Student: This site on an SCP2 domain-containing protein from Bacillaceae mixes charged side chains with exposed hydrophobic ones. How can an antibody Fv cover the greasy parts while accommodating the charges?

The target is: MDLDFFAEKMNNAHFIQPLLPNENLRIEFFVKNINKKSTLVLQKGNCHISSDDEFFHVQIIGEEKHFQDCFHSPIRLLQLVKLGAMEAKGSFRNILRIESLIQLCK

The starting Fv is: VH: QVQLQQSGPRLVRPSQTLSLTCAISGDSINSELNRYSWIRQSPSRGLEWLGRTIYYEEWYNDYAVSVKSRITVNPDTSRNQFTLQLNSVTPEDTALYYCAREILFEGEDIIWGQGTLVTVSS VL: QSALTQPASVSGSPGQSITISCTGTSSDVGAYDFDSWYQQHPDKAPKVLLYEVSERASGVSSRFSGSKSGNTASLTISGLQAEDQADYHCSSSTRDDEEVFGGGTKLTVL

In silico complex, binder last:
Amino acid sequence: MDLDFFAEKMNNAHFIQPLLPNENLRIEFFVKNINKKSTLVLQKGNCHISSDDEFFHVQIIGEEKHFQDCFHSPIRLLQLVKLGAMEAKGSFRNILRIESLIQLCK
Amino acid sequence: QVQLQQSGPRLVRPSQTLSLTCAISGDSINSELNRYSWIRQSPSRGLEWLGRTIYYEEWYNDYAVSVKSRITVNPDTSRNQFTLQLNSVTPEDTALYYCAREILFEGEDIIWGQGTLVTVSS
Amino acid sequence: QSALTQPASVSGSPGQSITISCTGTSSDVGAYDFDSWYQQHPDKAPKVLLYEVSERASGVSSRFSGSKSGNTASLTISGLQAEDQADYHCSSSTRDDEEVFGGGTKLTVL
Repeated sequence: MDLDFFAEKMNNAHFIQPLLPNENLRIEFFVKNINKKSTLVLQKGNCHISSDDEFFHVQIIGEEKHFQDCFHSPIRLLQLVKLGAMEAKGSFRNILRIESLIQLCK
Repeated sequence: QVQLQQSGPRLVRPSQTLSLTCAISGDSINSELNRYSWIRQSPSRGLEWLGRTIYYEEWYNDYAVSVKSRITVNPDTSRNQFTLQLNSVTPEDTALYYCAREILFEGEDIIWGQGTLVTVSS
Repeated sequence: QSALTQPASVSGSPGQSITISCTGTSSDVGAYDFDSWYQQHPDKAPKVLLYEVSERASGVSSRFSGSKSGNTASLTISGLQAEDQADYHCSSSTRDDEEVFGGGTKLTVL
């Protein structure tokens, strides 16, 4: 999982911009087996990795292998959540937004 | 152009089940990211969201806590419609009931049905 | 009582600007960008004016604008016209994925 590459791809893809929020949407990715947290900020034209981790609107939790599946295989985030392999916390609307953005970047 | 057409009884007795139907034309109900809601309006409570179903590969449902024990929202793809079932109604469920449709992340297209006034009375 | 607080009524003269407030909490208006505004004329279904705080729905005049600060969303109507006389409702999504509405505001055009 390479969040910097993901953010760069979203910033450079014109067809993705209408799906990005106008206000900052903060997504924490917690890779629990290695205890690593990263916060992605989504905004039209300014997707980036946060320099602080004070809060998030969405939290996605899983093991490293399931993050690989989520970003690099055909399986969708909500399928991994339904199988119990990952957790997603936050509004369902925002969880669907991040899933749709991940799918478009595959 | 997408349109919503509501149908159902206008009078329901206390303790019975209220059932309303919302038929969709101009789009398939199971198009991705379509969200379908039931909202009601009364003088005492104003607008009140009751619940929804959303299609994303499969159907997901959410219900308002206030009615969660009594409500079911069911999509029916073969008839291109969705229904509200509200069990064990009381006179406090008397309201004007609306269905609504939204495509997530294209948000400008929230479309409401015409409304169905339902009276719960003996 | 409604989850979001709106003034019960506002009034203005033709050509003036008015603002309607919608105050919630950090668990709804302050949580996300899922605030919407609806116009409702008598005996009609509500019609969306604004979604995601400030985005105008298709066909809605630029006289309608939206903003948010903290836990308060605002609808501004500039250049008031007689047809603007209606009820106005705000809505927001909660952190528990419920939708909540304000009590509604009756706008009178003098």

Tutor: Each effect on binding comes from computation rather than experiment, as does each structure. Numbering is sequential along each chain, and residues without a chain label are the target's. Every step edits the template, the best design so far.

Student: Does heavy-chain Y60→L/F105→D improve on the starting template?

Tutor: No, predicted binding declines sharply. Heavy-chain Y60 lay against F92, and heavy-chain F105 against L19, R93, L96 and R97. The edited Fv has no reliable placement. Burying a carboxylate among leucines is probably costly, but either edit could contribute.

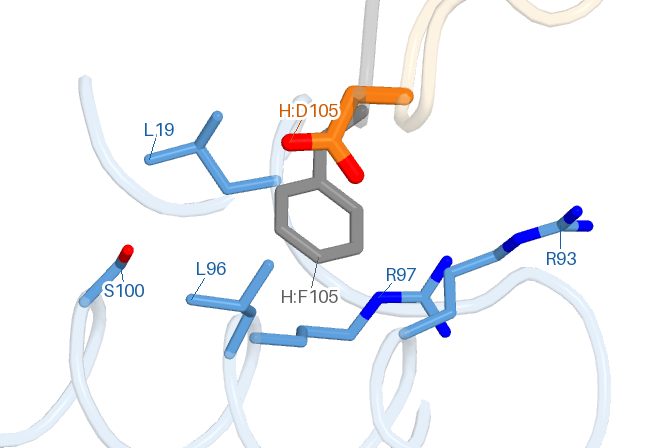
Heavy-chain F105→D, old side chain gray and new orange, with target L19, R93, L96 and R97 in blue. Each close-up shows one of several predicted models, with close polar atoms joined by dashes; only those that persist from model to model count as bonds in the text.

Student: How would you classify heavy-chain E57→R?

Tutor: Predicted binding is increased, and the edit is kept. The glutamate had a salt bridge to R76 and a hydrogen bond to Q79. Arginine rests against R76 despite their like charges, and heavy-chain Y56 loses its hydrogen bond to R76. These contacts don't explain the gain.

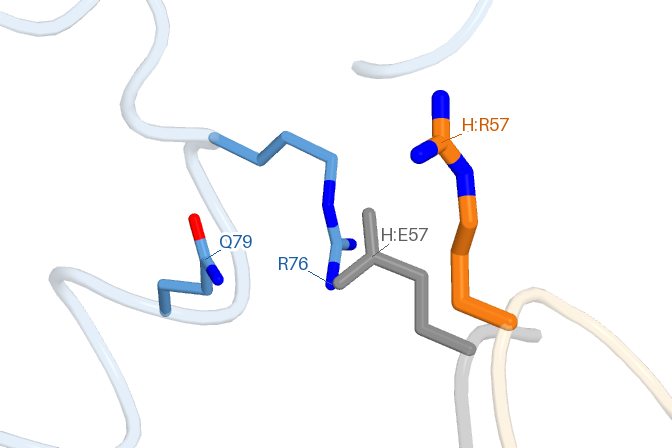
Heavy-chain E57→R with target R76 and Q79.

Student: What is expected of heavy-chain R35→Q/E106→I?

Tutor: It is expected to enhance binding, and both edits join the template. Glutamine removes a positive charge near R93, while isoleucine reaches P18, where glutamate had no lasting contact. Less repulsion and added hydrophobic contact may both help.

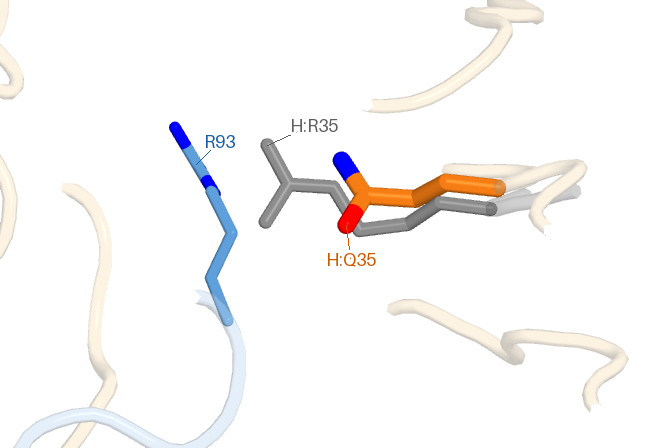
Heavy-chain R35→Q with target R93.

Student: Does heavy-chain L104→F/F105→L bind better than the template?

Tutor: No, modelled binding falls steeply. Heavy-chain F104 adds L96 to the existing R93 contact, but heavy-chain L105 only grazes R97 and S100. Moving the ring one position apparently cannot replace its broad packing.

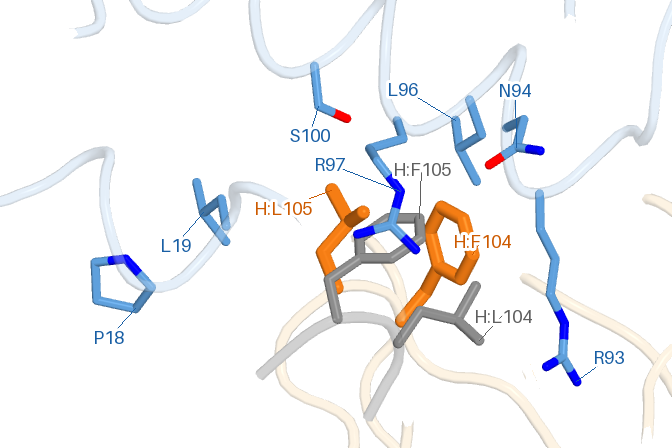
Heavy-chain L104→F/F105→L with target L19, R93, L96, R97 and S100.

Student: Is binding increased, decreased or unchanged by heavy-chain I106→Y with light-chain F34→S?

Tutor: Decreased, in the prediction. Tyrosine touches L19 as well as P18, but serine gives up the ring's packing on R93 and N94. The Fv shifts and loses other R93 contacts, which may outweigh anything tyrosine adds.

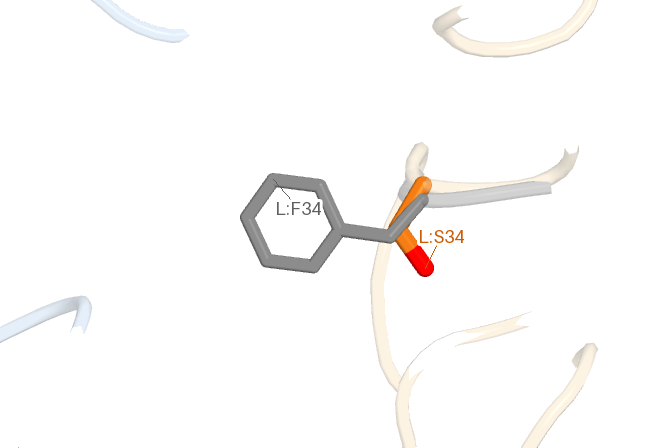
Light-chain F34→S, with the old binder laid onto the new pose.

Student: What should heavy-chain Y56→K/F105→V do?

Tutor: It is expected to diminish binding greatly. Heavy-chain Y56 lay against L78 and L96 and hydrogen-bonded to target E99. With both rings replaced, no dependable complex emerges. Flexible lysine and small valine probably cover these surfaces poorly.

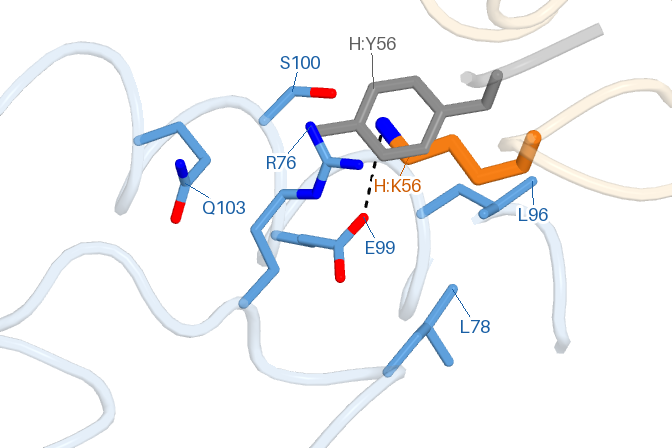
Heavy-chain Y56→K with target R76, L78, L96 and E99.

Student: Is heavy-chain R57→L/F105→Q an improvement?

Tutor: No, computed binding is far weaker. Leucine contacts Q79 as well as R76, while glutamine trades the ring's packing for a hydrogen bond to S100. New salt bridges to R76 and R93 appear elsewhere, but seemingly cannot compensate.

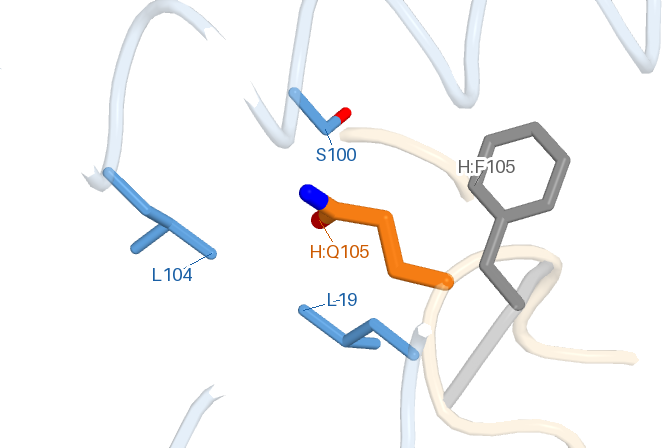
Heavy-chain F105→Q with target L19, S100 and L104, the old binder laid onto the new pose.

Student: How do you classify heavy-chain R57→T?

Tutor: Predicted binding is essentially unchanged, so the template stays. Threonine only brushes R76, shedding both packing and like-charge proximity. Arginine itself seems unnecessary here.

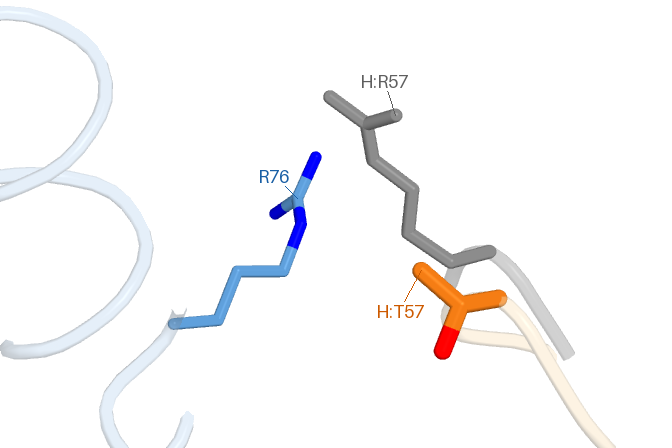
Heavy-chain R57→T with target R76.

Student: What is the expected effect of heavy-chain L33→T/R57→K?

Tutor: Little or none is expected, and neither edit is kept. Lysine preserves the charge and packing beside R76. Heavy-chain L33 only skimmed L19 and S100, so threonine's lack of contact probably costs little.

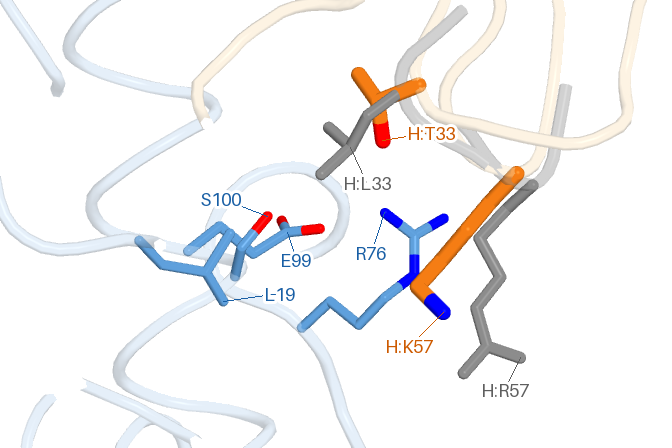
Heavy-chain L33→T/R57→K with target L19, R76, E99 and S100.

Student: Does heavy-chain L104→F with light-chain A31→D/S93→T improve binding?

Tutor: No, predicted binding declines. Light-chain D31 gains contact with F55 and a backbone hydrogen bond to H57, while light-chain T93, like the serine, hardly reaches R93. Heavy-chain F104 meets R93 and L96, but heavy-chain F105 loses R93, so the neighboring rings may compete.

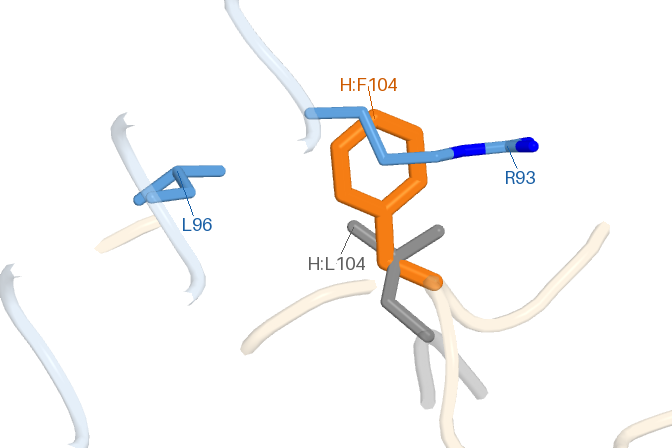
Heavy-chain L104→F with target R93 and L96.

Student: Which category fits heavy-chain I103→A/L104→F with light-chain R95→S?

Tutor: Modelled binding is decreased. The phenylalanine again adds L96, and the other two positions make no stable target contact before or after. The contacts offer no clear cause.

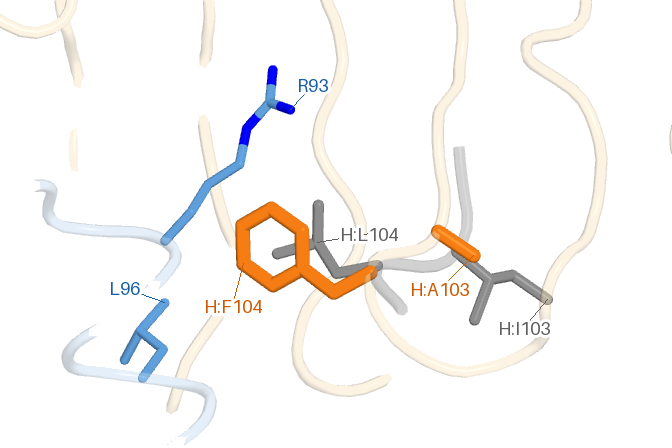
Heavy-chain I103→A/L104→F with target R93 and L96.

Student: What do you expect from light-chain A31→D/S93→T/R95→S?

Tutor: Enhanced binding is expected, and all three are carried forward. Light-chain D31 hydrogen-bonds through its backbone to H57, which alanine only grazed; the other two make little or no contact. Heavy-chain E102 gains a salt bridge to R93. A more negative Fv may suit this arginine-rich site, though no edit is isolated.

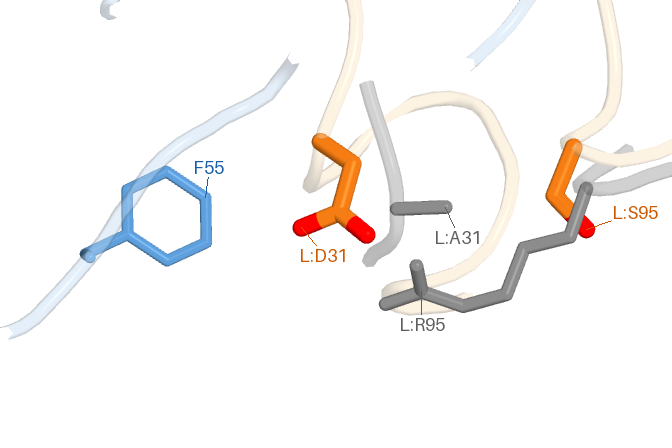
Light-chain A31→D/R95→S with target F55.

Student: Does heavy-chain L104→F alone improve on this template?

Tutor: No, predicted binding drops sharply. Leucine lightly touched R93 and L96, whereas phenylalanine presses against both. The added contact doesn't explain the loss, though the ring may crowd the loop. This edit could also have masked useful light-chain edits in earlier steps.

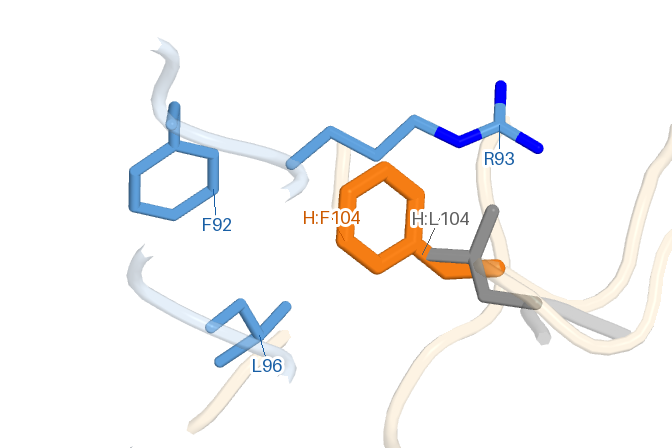
Heavy-chain L104→F with target F92, R93 and L96.

Student: How would you classify heavy-chain I106→L with light-chain E99→W?

Tutor: Computed binding is decreased. Leucine contacts L19 instead of P18, and tryptophan, like the glutamate, finds no steady partner. Light-chain F34 also loses N94, so the cost may be indirect.

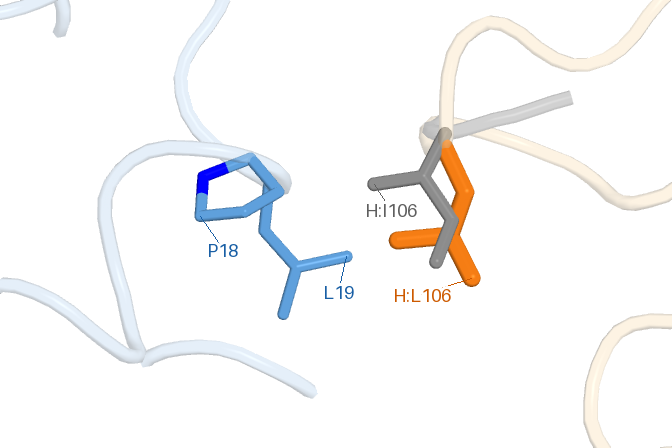
Heavy-chain I106→L with target P18 and L19.

Student: What effect should light-chain D31→R/S95→R have?

Tutor: It is expected to diminish binding. Light-chain R31 loses the backbone hydrogen bond and merely skims F56 and H57, while light-chain R95 has no lasting contact. This fits the idea that added positive charge on these loops is unfavorable.

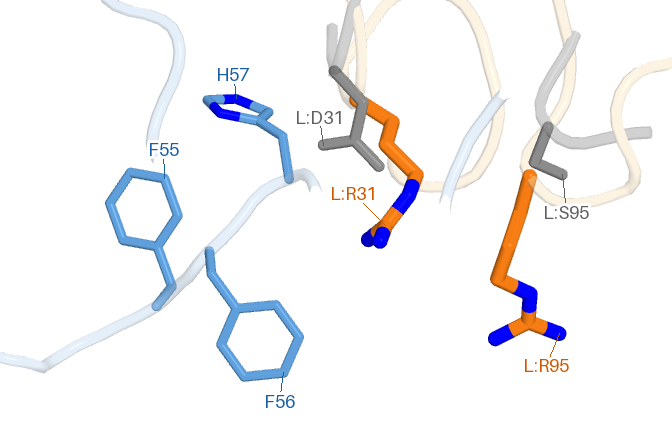
Light-chain D31→R/S95→R with target F55, F56 and H57.

Student: Does heavy-chain R57→F with light-chain F34→Y improve on the template?

Tutor: Yes, predicted binding improves, and both are kept. Phenylalanine lies against R76 and Q79 without arginine's repulsion. Tyrosine retains the packing on R93 and N94 and adds hydrogen bonds to N94 and R97. R76 also gains a salt bridge from heavy-chain E32 and a hydrogen bond from heavy-chain Y56. Either edit, or both, may be responsible.

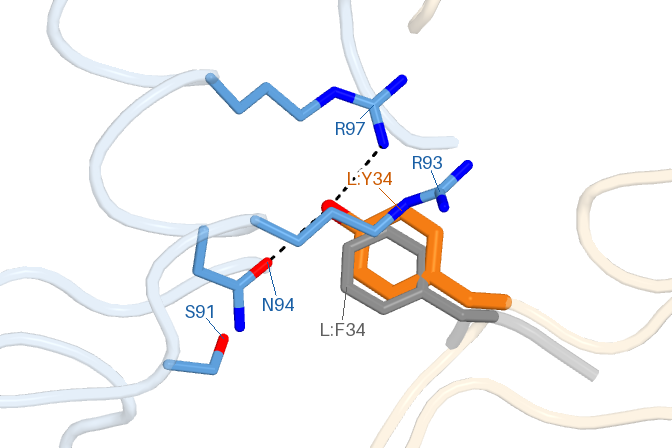
Light-chain F34→Y with target S91, R93, N94 and R97.

Student: Which design is best overall?

Tutor: This last template, predicted to bind far better than the start, with a confidently modelled interface. It carries heavy-chain R35→Q/E57→F/E106→I and light-chain A31→D/F34→Y/S93→T/R95→S.

Its sequence is: VH: QVQLQQSGPRLVRPSQTLSLTCAISGDSINSELNQYSWIRQSPSRGLEWLGRTIYYFEWYNDYAVSVKSRITVNPDTSRNQFTLQLNSVTPEDTALYYCAREILFIGEDIIWGQGTLVTVSS VL: QSALTQPASVSGSPGQSITISCTGTSSDVGDYDYDSWYQQHPDKAPKVLLYEVSERASGVSSRFSGSKSGNTASLTISGLQAEDQADYHCSSTTSDDEEVFGGGTKLTVL

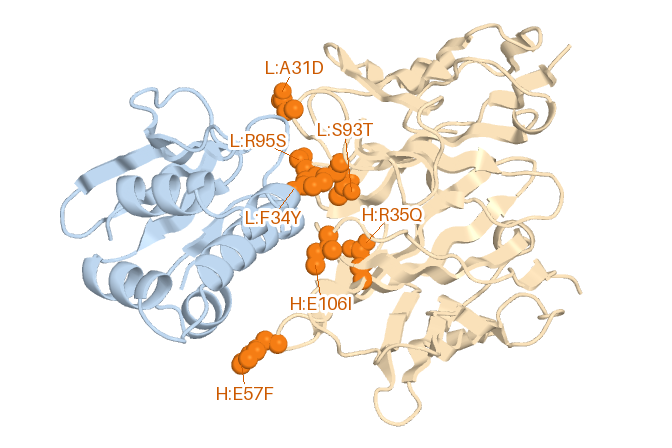
The final complex, target pale blue and binder pale orange, with side chains that differ from the start as orange spheres.

Student: What does this target want from a binder?

Tutor: The predictions favor an aromatic core: heavy-chain F105 against R93, L96 and R97, heavy-chain Y56 against R76, L78 and L96, and heavy-chain Y60 against F92. They also favor a hydrogen-bonding ring at light-chain 34. Heavy-chain 57 tolerates several side chains, with phenylalanine in the best design.

Around that core, they favor acidic partners for the target's basic residues: heavy-chain E32 for R76, heavy-chain E58 for K82, heavy-chain E102 and light-chain E99 for R93, and light-chain E52 for R97.

They disfavor phenylalanine at heavy-chain 104. Replacing heavy-chain F105 also looks costly, as does arginine at heavy-chain 35 or light-chain 31 and 95, although that evidence comes only from combined edits.